# Fitting a minibinder to an Actinophytocola copper(I)-binding protein

The starting design is a 67-residue minibinder that sets its strands and loops against a copper(I)-binding protein from Actinophytocola. All structures and binding effects here come from computation, not experiment.

Target sequence: MTPRNTVLGAALVLMSAAGCGEGWQHGADTMGSNGSAGPMLLRNVYVAAPGGDGYEHGDNASVRLTLVNHAANDDALVAVRSSHATDVVMRWDRECDGRLEEVGQIPVLRNGTVPGADYRLELVDLNQKVRAGTSIPVTFTFRDAGETRLGVMVEATHDGDVPAVMDCR

Starting binder: DIKNVKVKFDKEKGVVKFRFERDGEIKELEVPASKLPFTDSYKSLIISADDDAIYVSVDGRPHIIEV

Computed backbone of the complex, before any changes:
């Protein structure tokens, strides 16, 4: 079994579906954006839900994402930008201590993902109102894989649930 | 292609179960809950898949499950 921020290497196991359909939850209520730059995959990329119906001018917004590197060489996310923000900051909990420190790059290990516990991006000082359910253009620059642009969807506000507790590893 | 991904937390076994369609067949797999701290409570659950893996984001925390 691999660490939490790496690929879980469970073999596919065919099982009878005892208790068919009961207690199963849908895989997603909101679709994230997905893309790639060659062998670098971006999966489930989204802007966190605003507190109301959208973000206002001057707000900061968190961008969540999954990075997967299918290349045989290590790579890194080295820059992020958006026409909708003054800056985009990369944050990474490298030490698995709950501190998301601002960094100049986020490494994405060969045949793997980002080491450590957590990472995210922050759109700083939005220059316009952005409604939930719309998209923000974001450009991702990788050291080796190059550049790719996504329309990153803003998650709709979700009521009521207690956040899941995530294990650090 | 993988589609129709569903997830279930089996508290008795301490596992998170996935059920999905691949090439017209229903498949299942299990991940220990210690490696994917998914419960029946969350604010944001986003799942996608490609030919290589299922990608799960639980309240923004990424998880990758090779298939």
């Amino acid at each position: 079994m691999t660490p939490r921020n790496t690929v879980l290497g469970a073999a596919l196991v065919l099982m009878s579906a005892a208790g068919c359909g009961e207690g199963w939850q849908h895989g997603a209520d909101t679709m994230g954006s997905n893309g790639s730059a060659g062998p670098m995959l971006l999966r489930n990329v989204y802007v966190a839900a605003p507190g109301g119906d959208g973000y206002e001018h001057g707000d900061n917004a968190s961008v969540r994402l999954t990075l997967v590197n299918h290349a045989a060489n290590d790579d890194a996310l080295v820059a992020v930008r958006s026409s909708h923000a003054t800056d985009v900051v990369m944050r990474w909990d490298r030490e698995c201590d709950g501190r998301l420190e601002e960094v100049g790059q986020i490494p994405v290990l060969r045949n793997g993902t980002v080491p450590g516990a957590d990472y995210r991006l922050e759109l700083v000082d939005l220059n316009q109102k952005v409604r939930a359910g719309t998209s923000i253009p974001v450009t991702f620059t990788f050291r080796d894989a190059g550049e790719t642009r996504l329309g990153v969807m803003v998650e709709a506000t979700h009521d009521g649930d207690v956040p899941a507790v995530m294990d650090c590893r | 292609d993988i589609k129709n991904v569903k997830v279930k937390f089996d508290k008795e076994k301490g596992v998170v179960k996935f059920r999905f369609e691949r090439d017209g067949e229903i498949k299942e797999l299990e991940v220990p809950a210690s490696k994917l701290p998914f419960t029946d409570s969350y604010k944001s659950l986003i799942i996608s898949a490609d030919d290589d893996a299922i990608y799960v984001s639980v309240d923004g925390r990424p998880h990758i499950i090779e298939v």

The binder's first strand pairs with a target loop around W24 and Q25. Its fourth and fifth strands meet target R43, N44 and Y46, its sixth lies against target T66, and a loop reaches target E155. Each candidate is compared with the parent sequence, the best design up to that point, and its swaps carry forward only if it improves on that parent.

## The first strand and the loops

Problem: What do K6→Q, P37→R and F38→M do together?

Solution: The candidate is more likely to bind, by the model, and becomes the parent sequence. Binder Q6 keeps the lysine's contact with target W24 and adds Q25 and H26. Binder R37 forms a salt bridge with target D118, where proline only grazed target R4, and binder M38 has no lasting contact. Broader packing and charge pairing may both help, but the pose shifts and no swap is isolated.

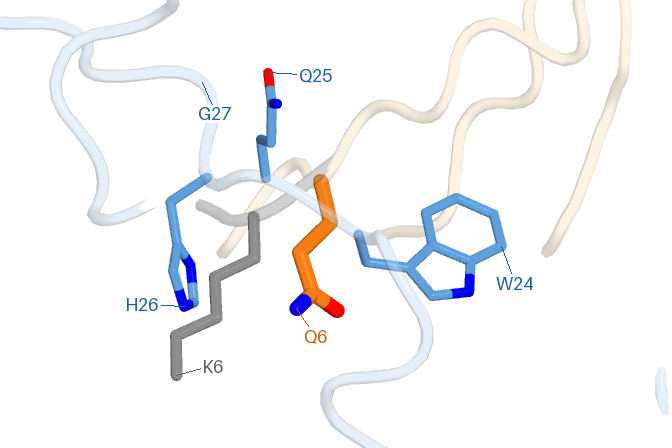
K6→Q is shown with the old side chain gray, the new one orange, and target W24, Q25, H26 and G27 blue. Dashes in these pictures mark polar contacts in a single prediction; only those that persist from model to model count as bonds in the text.

Problem: How does a candidate with K43→R, S44→R and E66→D fare?

Solution: The model finds it much less likely to bind. Binder S44 hydrogen-bonds to target Y46 and E155; its replacement engages E155 and T157 but loses Y46. Binder R43 reaches the backbone of target D159 and D161, while binder position 66 stays unengaged. Despite the new bonds, the long arginines may push the binder into a poorer pose.

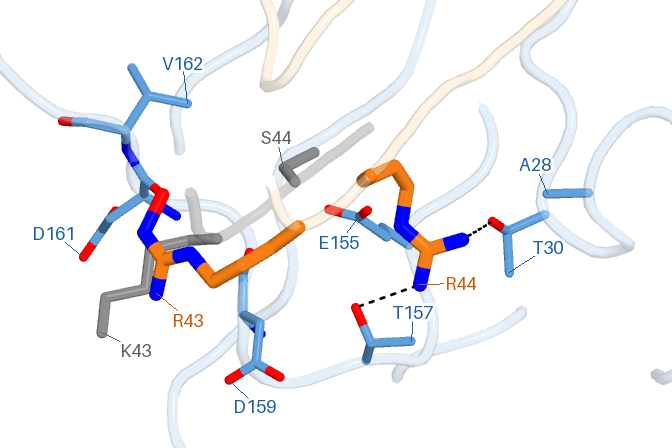
S44→R and K43→R appear with target E155, T157, D159 and D161.

## The outer strands and charged contacts

Problem: What follows from I64→G with E66→V?

Solution: Predicted binding becomes far less likely, and the binder has no reliable placement. In the parent, binder I64 rests on target T66 and T113, while binder E66 has no steady partner. Glycine removes that packing surface and may also loosen the strand.

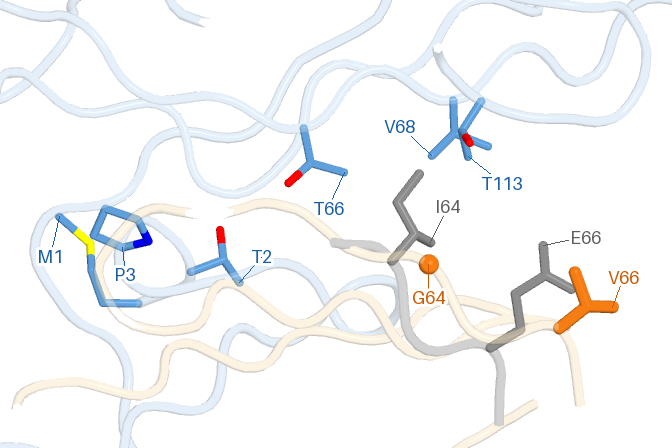
I64→G and E66→V are drawn with target T66, V68 and T113.

Problem: What is the effect of K8→M, R37→W and D50→N?

Solution: This candidate is much less likely to bind, by the model, which cannot settle on a pose. In the parent, binder K8 hydrogen-bonds to the backbone of target E22, and binder R37 and D50 pair with target D118 and R43, respectively. The neutral replacements cannot form salt bridges, a plausible cause.

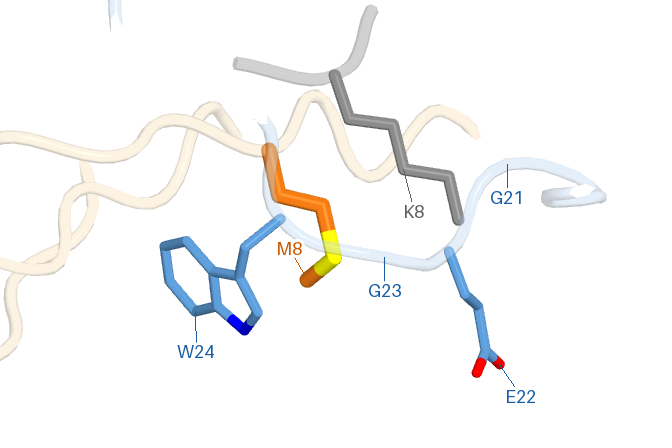
K8→M is shown beside target E22, G23 and W24.

Problem: How do I26→F, Y42→D and P62→G affect the design?

Solution: They sharply lower the modelled chance of binding. Binder P62 lies against target T66 and Y119, but glycine only brushes T66, and binder I64 loses that residue as the pose moves. Binder F26 gains only faint contact, and D42 nothing steady. Losing proline's surface and rigidity may unsettle the sixth strand.

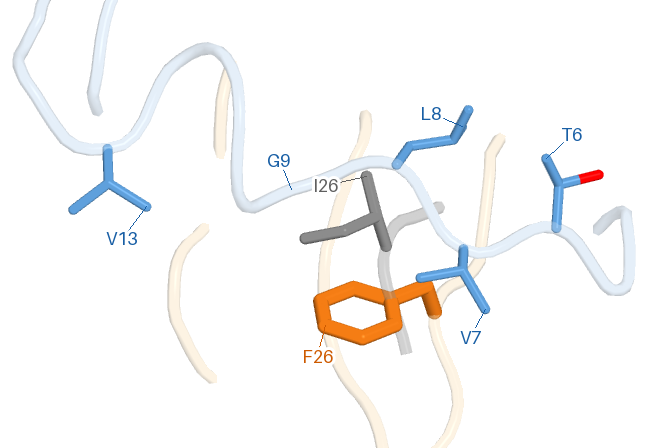
I26→F appears with target T6, V7 and L8.

## The central strands and adjoining loops

Problem: What happens with S41→Y and S44→L?

Solution: Binding is far less likely, by the model, and the pose is uncertain. Binder S41 has no regular target contact in the parent. Leucine cannot reproduce binder S44's hydrogen bonds to target Y46 and E155, so it may suit this polar spot poorly.

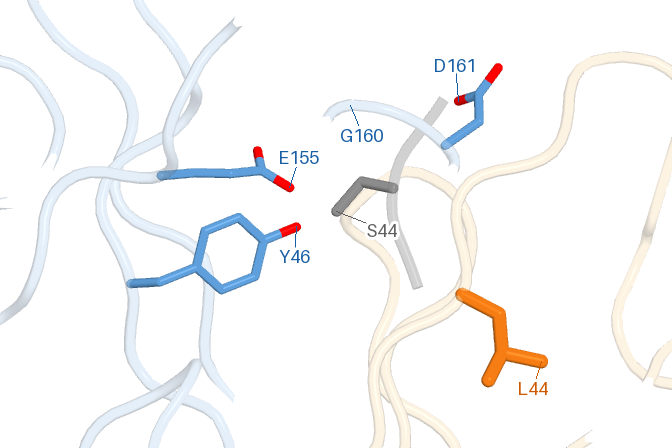
S44→L is laid onto the parent's pose near target Y46 and E155.

Problem: Where do K43→Y and R61→G lead?

Solution: The model rates the candidate much less likely to bind. Binder Y43 gains packing against target H158, where lysine only skimmed target G160. However, glycine removes binder R61's salt bridge to target D118, and binder R37 loses its own as the pose shifts. The lost charge pairing probably outweighs the aromatic contact.

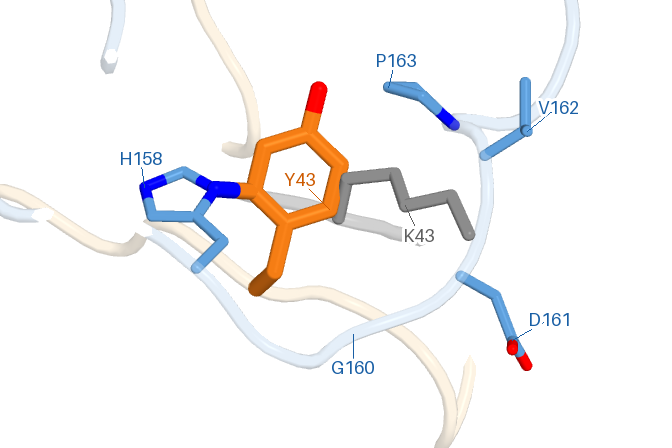
K43→Y is shown with target H158, G160 and V162.

Problem: What comes of K17→Y, R19→W and S48→Y?

Solution: The computed likelihood of binding falls steeply, with no dependable pose. In the parent, binder K17 and R19 already lie against target W24, and binder S48 hydrogen-bonds to target N44. Aromatic rings may crowd either site.

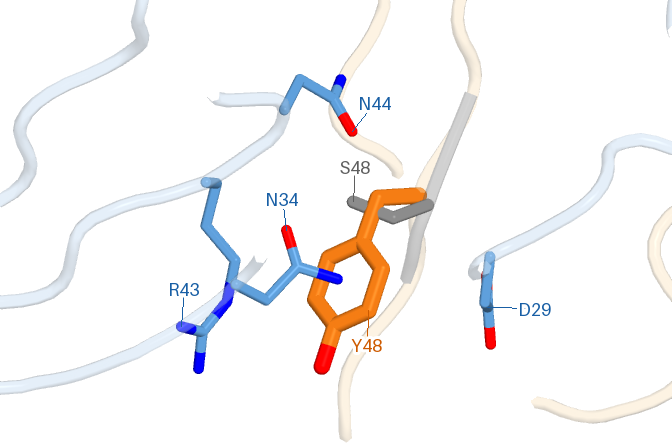
S48→Y is overlaid on the parent's pose beside target N34, R43 and N44.

Problem: How does the combination K43→R, S44→G and Y55→M compare?

Solution: It is far less likely to bind, by the model, and cannot be placed with confidence. Glycine lacks binder S44's hydroxyl, and methionine replaces the ring that binder Y55 sets against target R43 and V68. Either loss could matter, as could the swap at the lightly engaged binder K43.

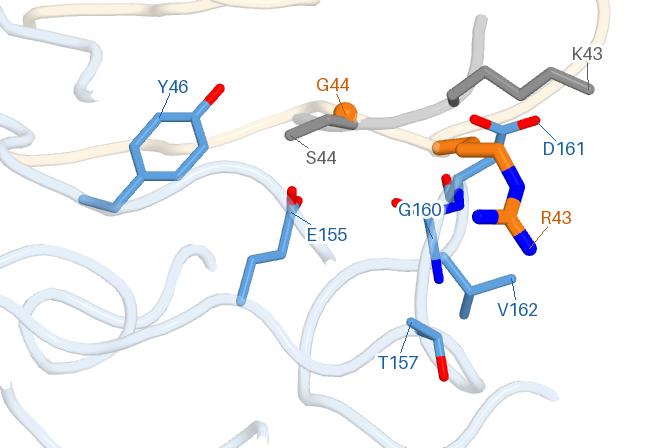
K43→R and S44→G are laid onto the parent's pose near target Y46, E155 and G160.

## Backbone pairing and its surroundings

Problem: What do V5→Q, E28→H and K35→W change?

Solution: They make predicted binding less likely. Binder position 5 keeps its backbone bond to target G27, position 28 loses only a glancing touch on target W24, and position 35 remains unengaged. The contacts do not explain the decline.

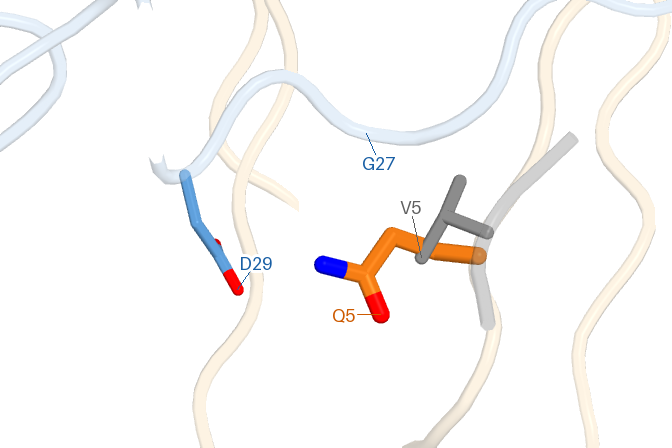
V5→Q appears beside target G27 and D29.

Problem: What results from V7→T, G60→D and P62→M?

Solution: The model judges binding much less likely and finds no convincing pose. In the parent, the backbones of binder V7 and G60 bond to target Q25 and Y46, respectively, while binder P62 meets target T66 and Y119. Glycine and proline have unusual backbone preferences, so replacing them may reshape the turn into the sixth strand.

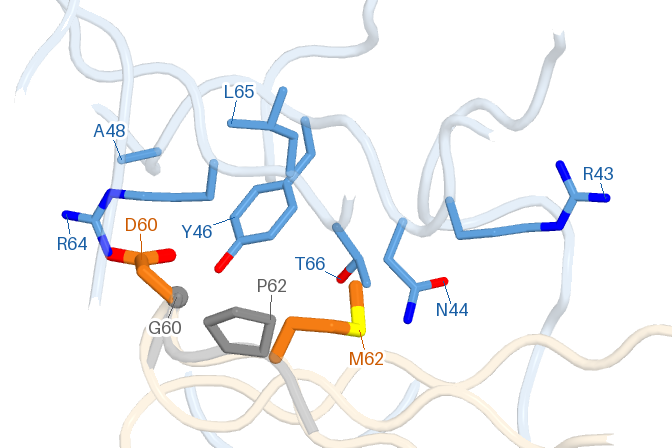
P62→M and G60→D are overlaid on the parent's pose near target Y46, R64 and T66.

Problem: How does V7→L with F18→Y perform?

Solution: The pair leaves the design less likely to bind, by the model. Binder L7 retains the backbone bond to target Q25 but loses valine's packing there, and binder position 18 still only grazes target W24. Contacts are gained elsewhere, so the cost may lie partly within the binder, where valine generally suits a strand better.

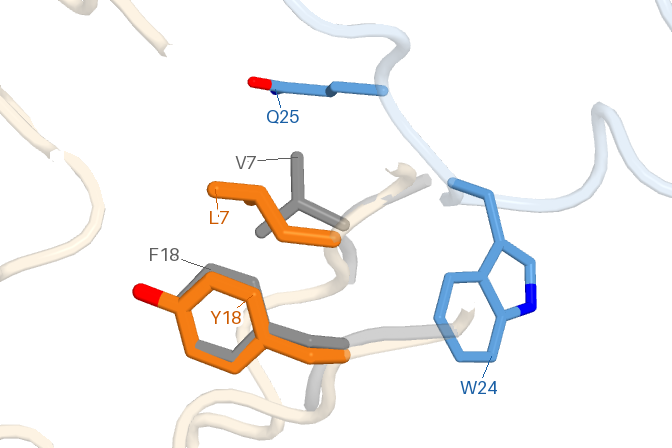
V7→L and F18→Y are shown with target W24 and Q25, the parent laid onto the new pose.

Problem: What is the outcome of V31→T and I47→Y?

Solution: By the model, the chance of binding drops greatly. Binder I47 sits against target G27, whereas tyrosine packs and hydrogen-bonds at target H26. The pose shifts, costing binder K8 its bond to target E22 and binder I46 its bond to target N44. The larger ring may force this move, though binder T31, without steady target contact, could affect folding.

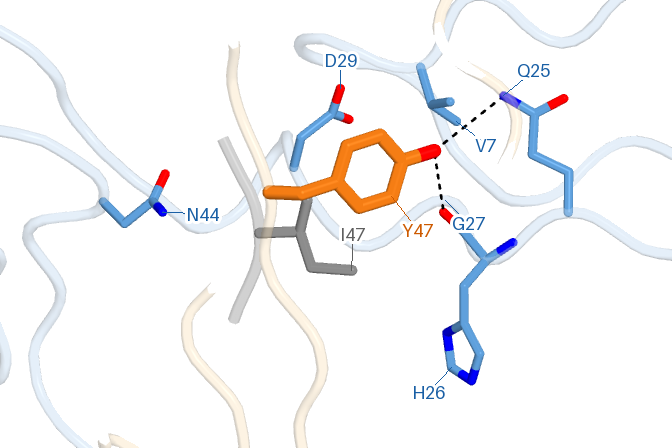
I47→Y is drawn with target H26, G27 and N44.

## Around target W24, Y46 and E155

Problem: What do R19→E and S44→A bring?

Solution: The candidate is much less likely to bind, by the model, and its placement is unresolved. Glutamate reverses a charge beside target W24, and alanine removes the hydroxyl that bonds to target Y46 and E155. Small and large replacements for binder S44 alike accompany steep declines, suggesting the hydroxyl matters, although none is tested alone.

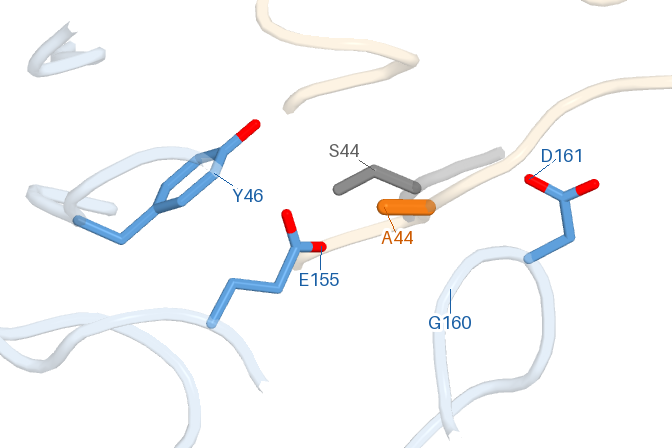
S44→A is laid onto the parent's pose beside target Y46 and E155.

Problem: How do K11→A and I46→V play out?

Solution: The model finds this candidate more likely to bind, and it becomes the parent sequence. Binder position 11 has no steady contact either way. Binder V46 keeps the backbone bond to target N44 and the packing on Y46, and now meets target T30 and E155.

In the shifted pose, binder I47 pairs with the backbone of target G32, S48 gains a bond to target N34, and R37 trades target D118 for D167, while binder Y55 leaves target V68. The smaller valine may let the strand seat differently, but the swaps are not tested separately.

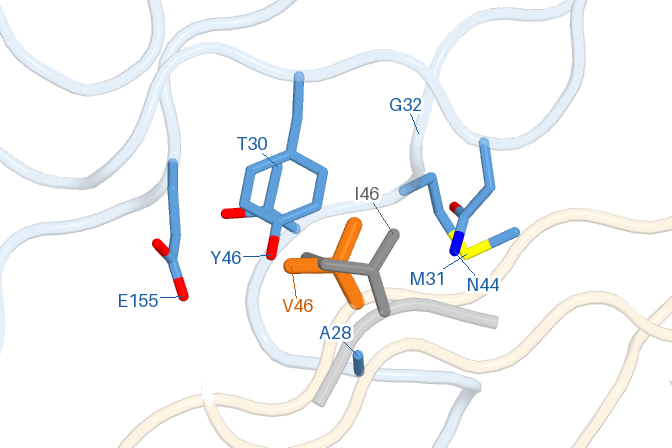
I46→V appears with target T30, G32, N44, Y46 and E155.

Problem: What happens with F18→Y, R19→H and K43→N?

Solution: Modelled binding becomes far less likely. Binder H19 keeps target W24 but loses arginine's reach to target C20. Binder Y18 has no stable contact, and N43 settles against target V162. Elsewhere, binder R37 loses its salt bridge to target D167 and binder S57 its bond to target N44, so the cost may be spread across the interface.

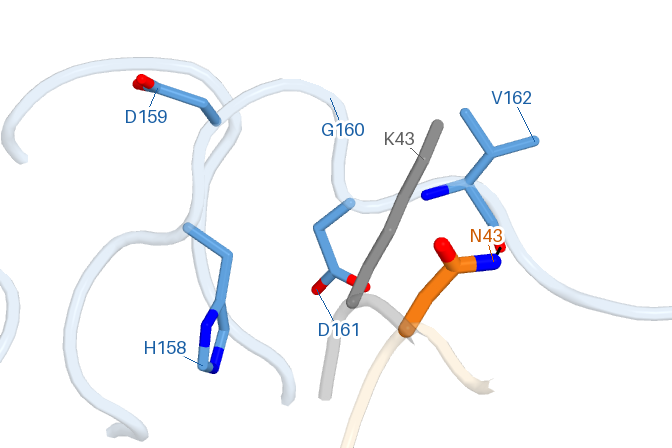
K43→N is shown with target H158, D159, G160 and V162.

## The whole interface

The best design carries K6→Q, K11→A, P37→R, F38→M and I46→V. By the model, it is far more likely to bind than the starting design, and its interface is confidently predicted.

Final binder: DIKNVQVKFDAEKGVVKFRFERDGEIKELEVPASKLRMTDSYKSLVISADDDAIYVSVDGRPHIIEV

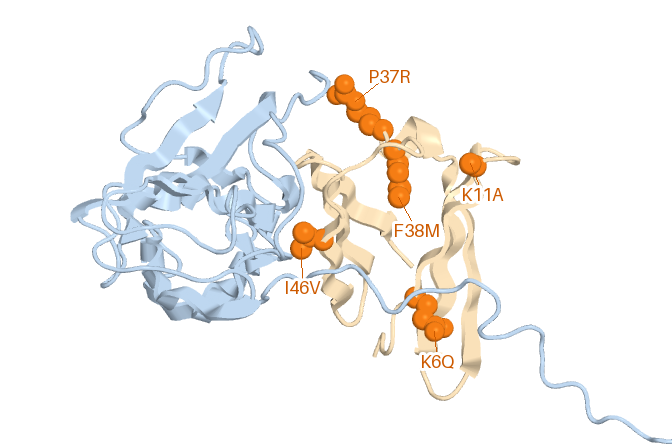
The final complex shows the target in pale blue, the binder in pale orange, and side chains that differ from the start as orange spheres.

The predictions favor a binder that offers this target backbone hydrogen bonds: from positions 5 and 7 to target G27 and Q25, and from positions 46–49 to target G32, N34 and N44. Compact side chains appear to suit that central strand, with branched V46 and I47 beside a small, polar S48. Long polar side chains at binder positions 6, 8, 17 and 19 surround target W24.

They also favor a small hydroxyl at binder position 44 for target E155, an acid at 50 and a ring at 55 for target R43, and arginine at 37 near a target aspartate. Because the swaps come in groups, the cautions are inferences: avoid bulky residues at binder positions 44, 47 and 48, removing paired charges, and disturbing binder G60, R61, P62 or I64.